Editing an antibody against a DUF4258 protein

The target is a small DUF4258 domain-containing protein from the bacterial family Sphingobacteriaceae, and the sequence used may be just one domain of it. The site runs across several strands and their neighboring loops to the C-terminal end, mixing hydrophobic side chains with polar and charged ones.

Target sequence: MDFIFSNHALQQINLRNISSKTVERIMENTDQILKQENKLIYQSLIRGDDKDYLIRIFVNHLVDPAVIITAYKTSKINKYL

The starting binder, an antibody Fv: VH: DVQLQESGPSLVKPSQTLSLTCSVTGDASRMVFWSWIRKFPGNRLEYMGYVNYLGKTNYNPSLKSRISITRDTSKNQYYLDLNSVTTEDTATYYCANLYKGYWGQGTLVTVSA VL: DIVLTQSPATLSVTPGNSVSLSCRASQSIDGVIHWYQQKSHESPRLLIKYLLHRVSGIPSRFRGRGRGTRFRLSINSVETEDFGMYFCQQSYSYPWTFGGGTKLEIK

Backbone model:
Amino acid sequence: MDFIFSNHALQQINLRNISSKTVERIMENTDQILKQENKLIYQSLIRGDDKDYLIRIFVNHLVDPAVIITAYKTSKINKYL
Amino acid sequence: DVQLQESGPSLVKPSQTLSLTCSVTGDASRMVFWSWIRKFPGNRLEYMGYVNYLGKTNYNPSLKSRISITRDTSKNQYYLDLNSVTTEDTATYYCANLYKGYWGQGTLVTVSA
Amino acid sequence: DIVLTQSPATLSVTPGNSVSLSCRASQSIDGVIHWYQQKSHESPRLLIKYLLHRVSGIPSRFRGRGRGTRFRLSINSVETEDFGMYFCQQSYSYPWTFGGGTKLEIK
């Protein structure tokens, strides 16, 4: 895998109840990539039992290996998709 | 493992609507974006637009209101309609998902009287 | 629209030698550039996405580089299966656009 987690990202995904394995799967096979100045947002739809949500992963793609900065999940799918 | 296959007429008369189908096999439930791209004679590629999981679309402005991309999730199919075609719409048409790198084999459509 | 200019139009190389294919954007695109290979009678094949990310299954001899408006695809020790068309593509701004292509051919 060509990505590494920052310490901040590890803390944030733990606090937000997002597994590192889920983040790694999304990094390998994402639904969409959006741009934000000097970084990318890898985002994927997760279909849950009750409702769908979007995981959004912020990545510095201009370094090698790329660095996962943070991630969060949101139910506001229409806002970002 | 996902496969995409274009189908539709190979010859369309000017002023008619070009209609193509993309059939998706394999794990189609994991795709969220469905795009069409065309390749003109002379190797120029043009991104035409997409439809997404929510039914939202984004079309190349050069195609204005001539283009429609729709989907039928019950059939794992999505569609391209291009209205009022001219000979300049002669191209090989691909369905694709550019985020995942999936492309169909392409289908040549000739617009001729 | 963002124009991508690829040069040279044709590049002749003996297998085993290394090459570099150029793509210049009409404005800065923040590394949001992709490279495809297309062989005769085949669909485009994604090689590199987002400047540096080699797609799974693509040989390590393919490498993306660049900054600002100037980008290159390097192929170290070209193999006979590498001959064909190469396109760059940007997804920084709609409409997404492709370069005109570089034909890589045997010398």

All structures and binding effects here are computed by a model, not measured. Numbering is sequential along each chain. Antibody residues are labeled VH or VL, and unlabeled residues belong to the target. Each design is made from and compared with the working design, the best so far.

Design 1, VH p.Val32Tyr + VH p.Lys56Thr + VL p.Val32Leu, is a much poorer predicted binder. At the start, VH Val32 in CDR-H1 rests against Asp31 and Leu81, while VH Lys56 in CDR-H2 hydrogen bonds to the backbone of Asn78 and Leu81. Tyrosine may be too bulky and threonine too short, but the variant cannot be placed reliably.

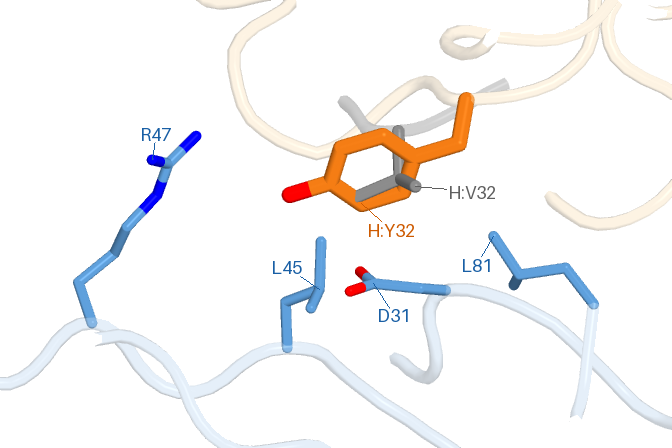
VH p.Val32Tyr near Asp31 and Leu81, with the old side chain gray, the new one orange and target residues blue. The close-ups each come from a single predicted structure, whose polar contacts are dashed; the discussion ignores those that don't recur across predictions.

Design 2, VH p.Arg30Tyr + VH p.Phe33Leu + VL p.Tyr50Phe, is strongly disfavored by the calculation. The original VH Phe33 lies against Gln32, and VL Tyr50 in CDR-L2 covers Ile33 and Leu40. Losing the former's ring or the latter's hydroxyl could matter, though no dependable complex emerges to show how.

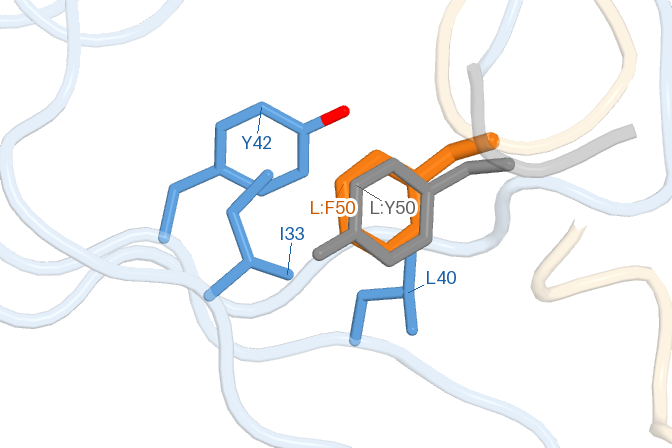
VL p.Tyr50Phe beside Ile33, Leu40 and Tyr42.

Design 3, VL p.Asp30Leu + VL p.Gly31Ala + VL p.Tyr50Glu + VL p.Leu52Ala, is predicted to impair binding greatly. Its geometry is uncertain, but glutamate would put a charge beside hydrophobic Ile33 and Leu40, and alanine would probably give up the contact between VL Leu52 and Val63.

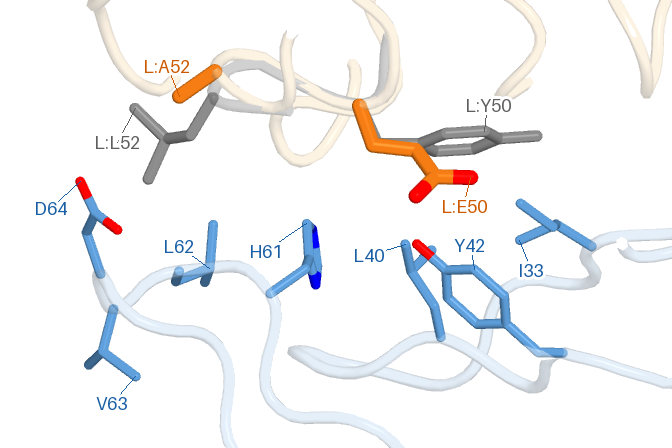
VL p.Tyr50Glu + VL p.Leu52Ala overlaid on the earlier pose, near Ile33, Leu40 and Val63.

Design 4, VH p.Ser29Gly + VH p.Gly101Asp + VL p.Leu52Phe + VL p.Tyr92Glu, is a better predicted binder and becomes the working design. Where leucine meets only Val63, VL Phe52 spreads across Leu62, Val63 and Asp64. VL Glu92 in CDR-L3 adds a salt bridge to Lys35, as does the unedited VL Asp30. Neither new VH residue holds a target contact, so broader loop coverage and charge pairing are the likelier explanations.

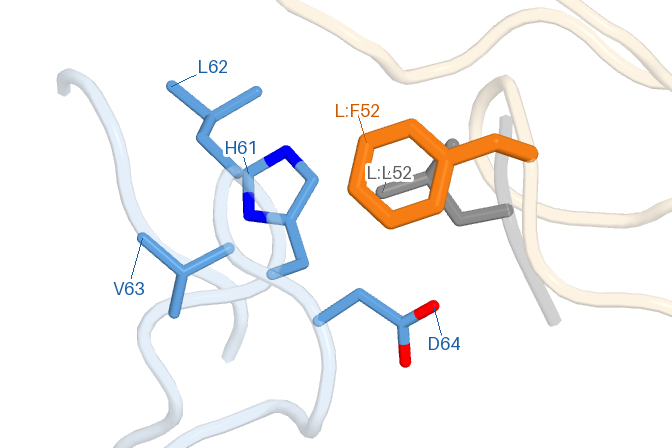
VL p.Leu52Phe beside the target loop from His61 to Asp64.

The calculation disfavors design 5, VH p.Lys56Leu + VL p.Gly31Asn + VL p.His53Gln. VH Leu56 cannot make lysine's hydrogen bonds to Asn78 and Leu81. VL Gln53 trades contact with Met1 and a bond to the His61 backbone for contact with Phe3 and a bond to Tyr42, while VL Asn31 reaches Leu62. The gains apparently fail to cover the losses.

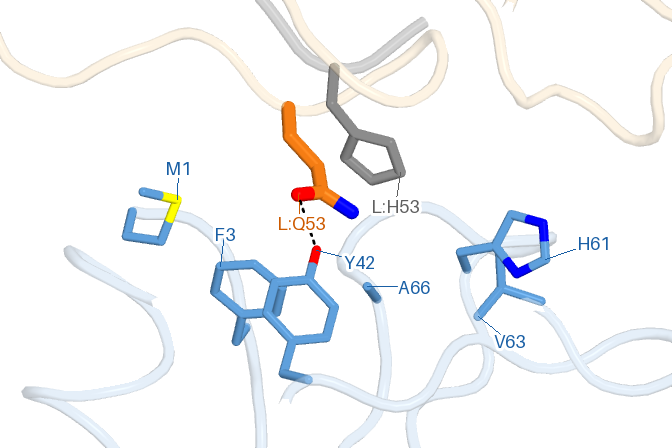
VL p.His53Gln among Met1, Phe3, Tyr42 and His61.

Design 6, VH p.Phe33Leu + VH p.Leu54Tyr + VL p.Gly31Gln + VL p.Phe52Lys, is a far poorer predicted binder, with no trustworthy placement. Lysine plausibly suits Leu62 and Val63 less well than a ring does, and tyrosine may crowd the spot where VH Leu54 meets Asn78 and Leu81.

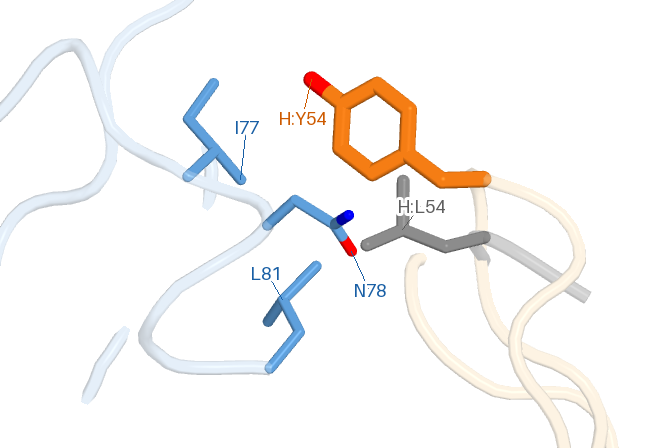
VH p.Leu54Tyr near Ile77, Asn78 and Leu81.

Design 7, VH p.Phe33Tyr + VH p.Tyr53Asp + VH p.Leu54Ile + VH p.Tyr99Ala, is predicted to impair binding severely. VH Tyr33 gains a hydrogen bond to Gln32, but VH Ile54 keeps only Leu81. Gone too are the contacts of VH Tyr53 with Leu45, Asp52 and Leu81, and those of VH Tyr99 in CDR-H3 with Asp31, Gln32 and Ile33. Removing both rings probably uncovers too much surface.

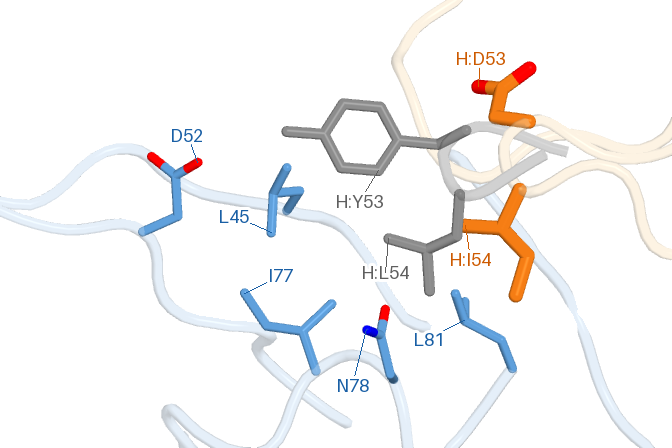
VH p.Tyr53Asp + VH p.Leu54Ile near Leu45, Asp52 and Leu81.

Design 8, VH p.Val32Thr + VL p.Asp30Tyr + VL p.Val32Leu, is a poorer predicted binder. The more polar VH Thr32 lets go of Asp31 and Leu81. In CDR-L1, VL Leu32 still touches Lys35, but VL Tyr30 forfeits the salt bridge to it. A new bridge between VH Arg30 and Asp52 seems not to compensate.

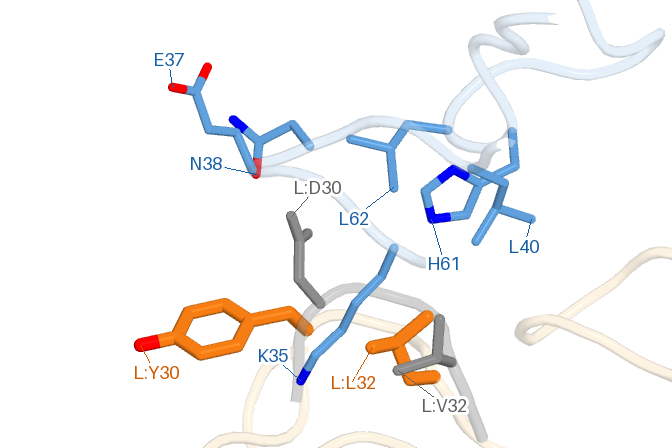
VL p.Asp30Tyr + VL p.Val32Leu around Lys35, Leu40 and His61.

Design 9, VH p.Phe33His + VL p.Gly31His + VL p.Lys49Val + VL p.His53Trp, is disfavored by the calculation. VH His33 and VL His31 add hydrogen bonds to Gln32 and His61, respectively. However, framework position VL 49 loses Met1, and VL Trp53 reaches Ala66 but drops the bond to the His61 backbone. VH Lys56 also loses its bond to the Asn78 backbone. These mixed changes do not clearly explain the result.

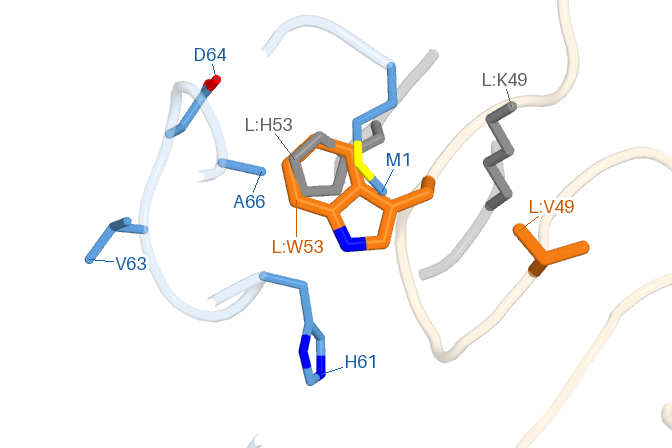
VL p.Lys49Val + VL p.His53Trp near Met1, His61 and Ala66.

Design 10, VH p.Ala28Ser + VH p.Tyr53Lys + VL p.Tyr50Gln, is predicted to improve binding, and all three edits carry forward. VL Gln50 keeps Leu40, gives up Met1 and Ile33, and gains His61 and a hydrogen bond to Tyr42. VL Val32 now reaches Leu40 too. VH Lys53 merely grazes Leu45 and VH Ser28 has no lasting contact, so the contacts explain the gain only in part.

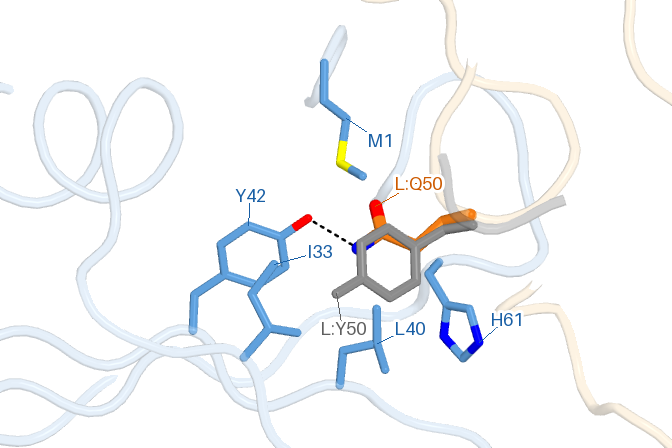
VL p.Tyr50Gln among Ile33, Leu40, Tyr42 and His61.

Design 11, VH p.Leu54Ser + VL p.Asp30Ser + VL p.Gly31Phe, is a much poorer predicted binder and yields no reliable complex. Serine is probably too small to replace VH Leu54 against Ile77, Asn78 and Leu81, and it lacks the charge that VL Asp30 offers Lys35. Phenylalanine may also crowd His61 and Leu62.

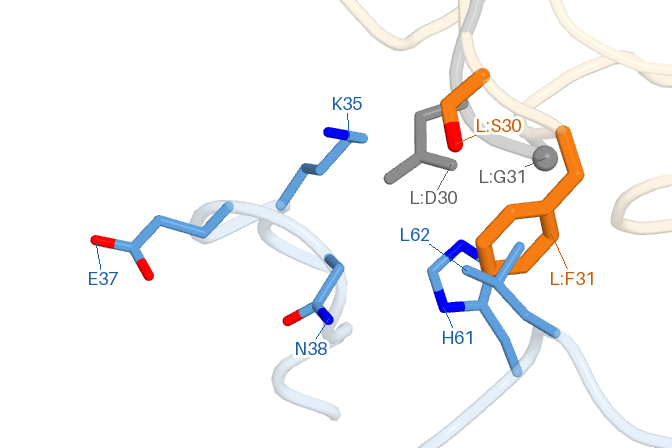
VL p.Asp30Ser + VL p.Gly31Phe overlaid on the earlier pose, near Lys35, His61 and Leu62.

Design 12, VH p.Leu54Lys + VH p.Lys100Gln + VH p.Tyr102Lys + VL p.Phe52Tyr, is heavily disfavored by the calculation, and its arrangement is unresolved. In the working design, VH Lys100 hydrogen bonds to Asn29 and the Thr30 backbone and forms a salt bridge with Asp31. Neutral glutamine cannot keep that bridge, and a charge at VH 54 probably fits poorly beside Ile77 and Leu81.

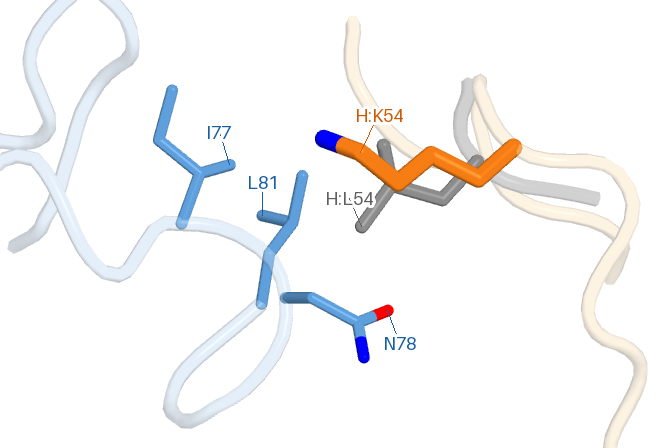
VH p.Leu54Lys overlaid on the earlier pose, beside Ile77, Asn78 and Leu81.

Design 13, VH p.Lys56Leu + VH p.Tyr99His + VL p.Val32Ser, is predicted to impair binding sharply. With no convincing pose, only the old contacts offer clues. The edits would remove VH Lys56's bonds to the target backbone, shrink the ring lying over Asp31 to Ile33, and put a small polar group beside Leu40.

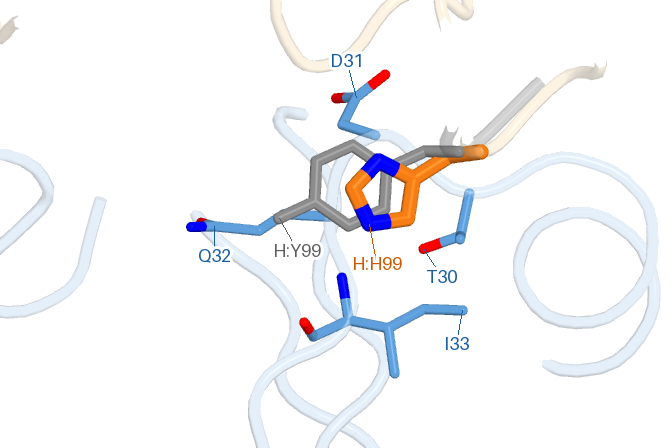
VH p.Tyr99His overlaid on the earlier pose, near Asp31, Gln32 and Ile33.

Design 14, VL p.Val32Met + VL p.Gln50Tyr + VL p.Ser91Thr, is favored by the calculation and becomes the working design. The restored VL Tyr50 covers Met1, Ile33 and Leu40, giving up the Tyr42 bond. VL Met32 meets Lys35 and Leu40 just as valine does, and VL Thr91 has no stable contact. Flexible methionine and the ring may fill this patch better together, but no edit is tested alone.

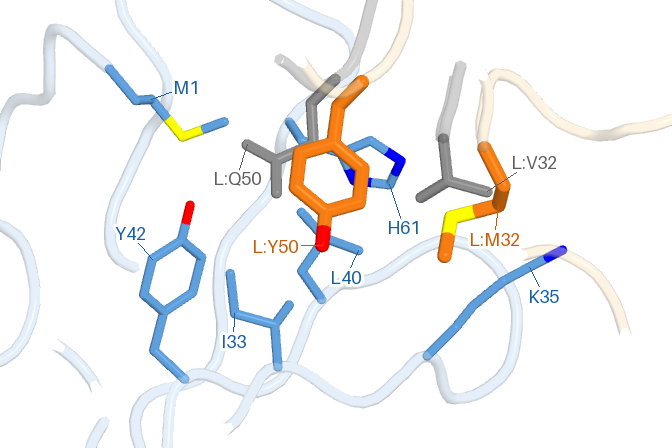
VL p.Val32Met + VL p.Gln50Tyr around Met1, Ile33, Lys35 and Leu40.

Design 15, VL p.Met32Glu + VL p.Lys49Leu + VL p.Phe52Tyr, is a far poorer predicted binder. VL Glu32 loses Leu40 and touches Lys35 without forming a salt bridge. VL Leu49 meets Ile33 instead of Met1, and VL Tyr52 leaves Leu62 to Asp64 for Met1 and His61. This suggests that VL shifts away from its earlier hydrophobic fit.

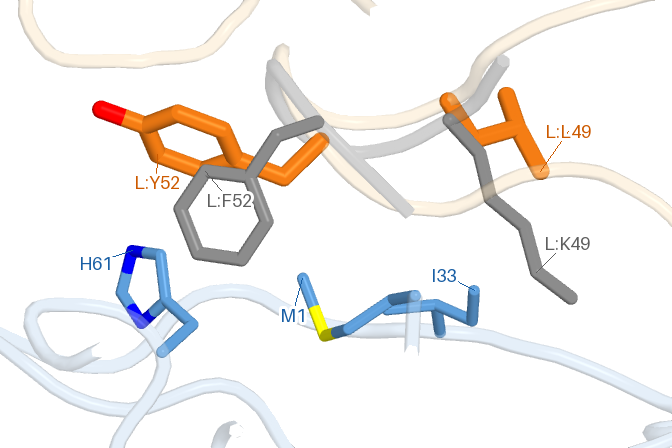
VL p.Lys49Leu + VL p.Phe52Tyr near Met1, Ile33 and His61, with the old binder overlaid on the new pose.

Design 16, VH p.Asn52Trp + VL p.Asp30Asn + VL p.Phe52Ile, is strongly disfavored by the calculation. VH Trp52 reaches Ile77 and Leu81, but its bulk may displace its neighbors, since VH Val32, VH Phe33 and VH Leu54 all lose packing. Uncharged VL Asn30 drops the Lys35 salt bridge, and VL Ile52 only skims the loop that phenylalanine covers.

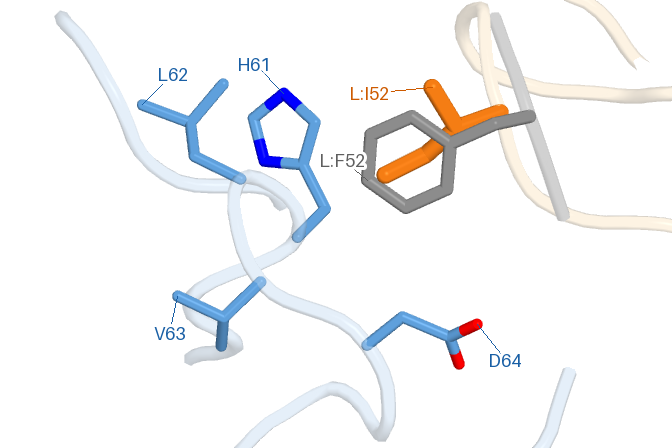
VL p.Phe52Ile beside His61, Leu62, Val63 and Asp64.

The best overall is design 14, a much better predicted binder than the start, with a confidently modelled interface. It carries VH p.Ala28Ser + VH p.Ser29Gly + VH p.Tyr53Lys + VH p.Gly101Asp + VL p.Val32Met + VL p.Leu52Phe + VL p.Ser91Thr + VL p.Tyr92Glu.

Its sequence: VH: DVQLQESGPSLVKPSQTLSLTCSVTGDSGRMVFWSWIRKFPGNRLEYMGYVNKLGKTNYNPSLKSRISITRDTSKNQYYLDLNSVTTEDTATYYCANLYKDYWGQGTLVTVSA VL: DIVLTQSPATLSVTPGNSVSLSCRASQSIDGMIHWYQQKSHESPRLLIKYLFHRVSGIPSRFRGRGRGTRFRLSINSVETEDFGMYFCQQTESYPWTFGGGTKLEIK

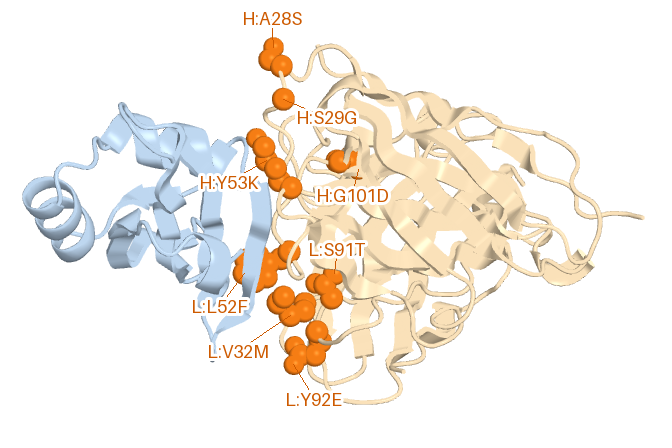
The final complex, with the target pale blue, the binder pale orange and side chains that differ from the start as orange spheres.

Because the edits come in groups, the preferences at each position are inferences. On VL, the predictions favor phenylalanine at 52 over Leu62 to Asp64, acidic side chains at 30 and 92 around Lys35, and methionine at 32 with tyrosine at 50 over Leu40, though glutamine also serves at 50. VL His53 supplies a hydrogen bond to the His61 backbone. On VH, they favor keeping aromatic rings at 33 and 99 around Gln32, aliphatic side chains at 32 and 54 against Leu81, and lysines at 56 and 100 to bond with Asn78 and Asp31, respectively.

The predictions disfavor designs that neutralize VL Asp30 or either of those lysines, enlarge VL Gly31, replace VL Phe52, or put a charge against the hydrophobic patches at Leu40 and Ile77. New contacts are generally not enough when the same design gives up these established ones.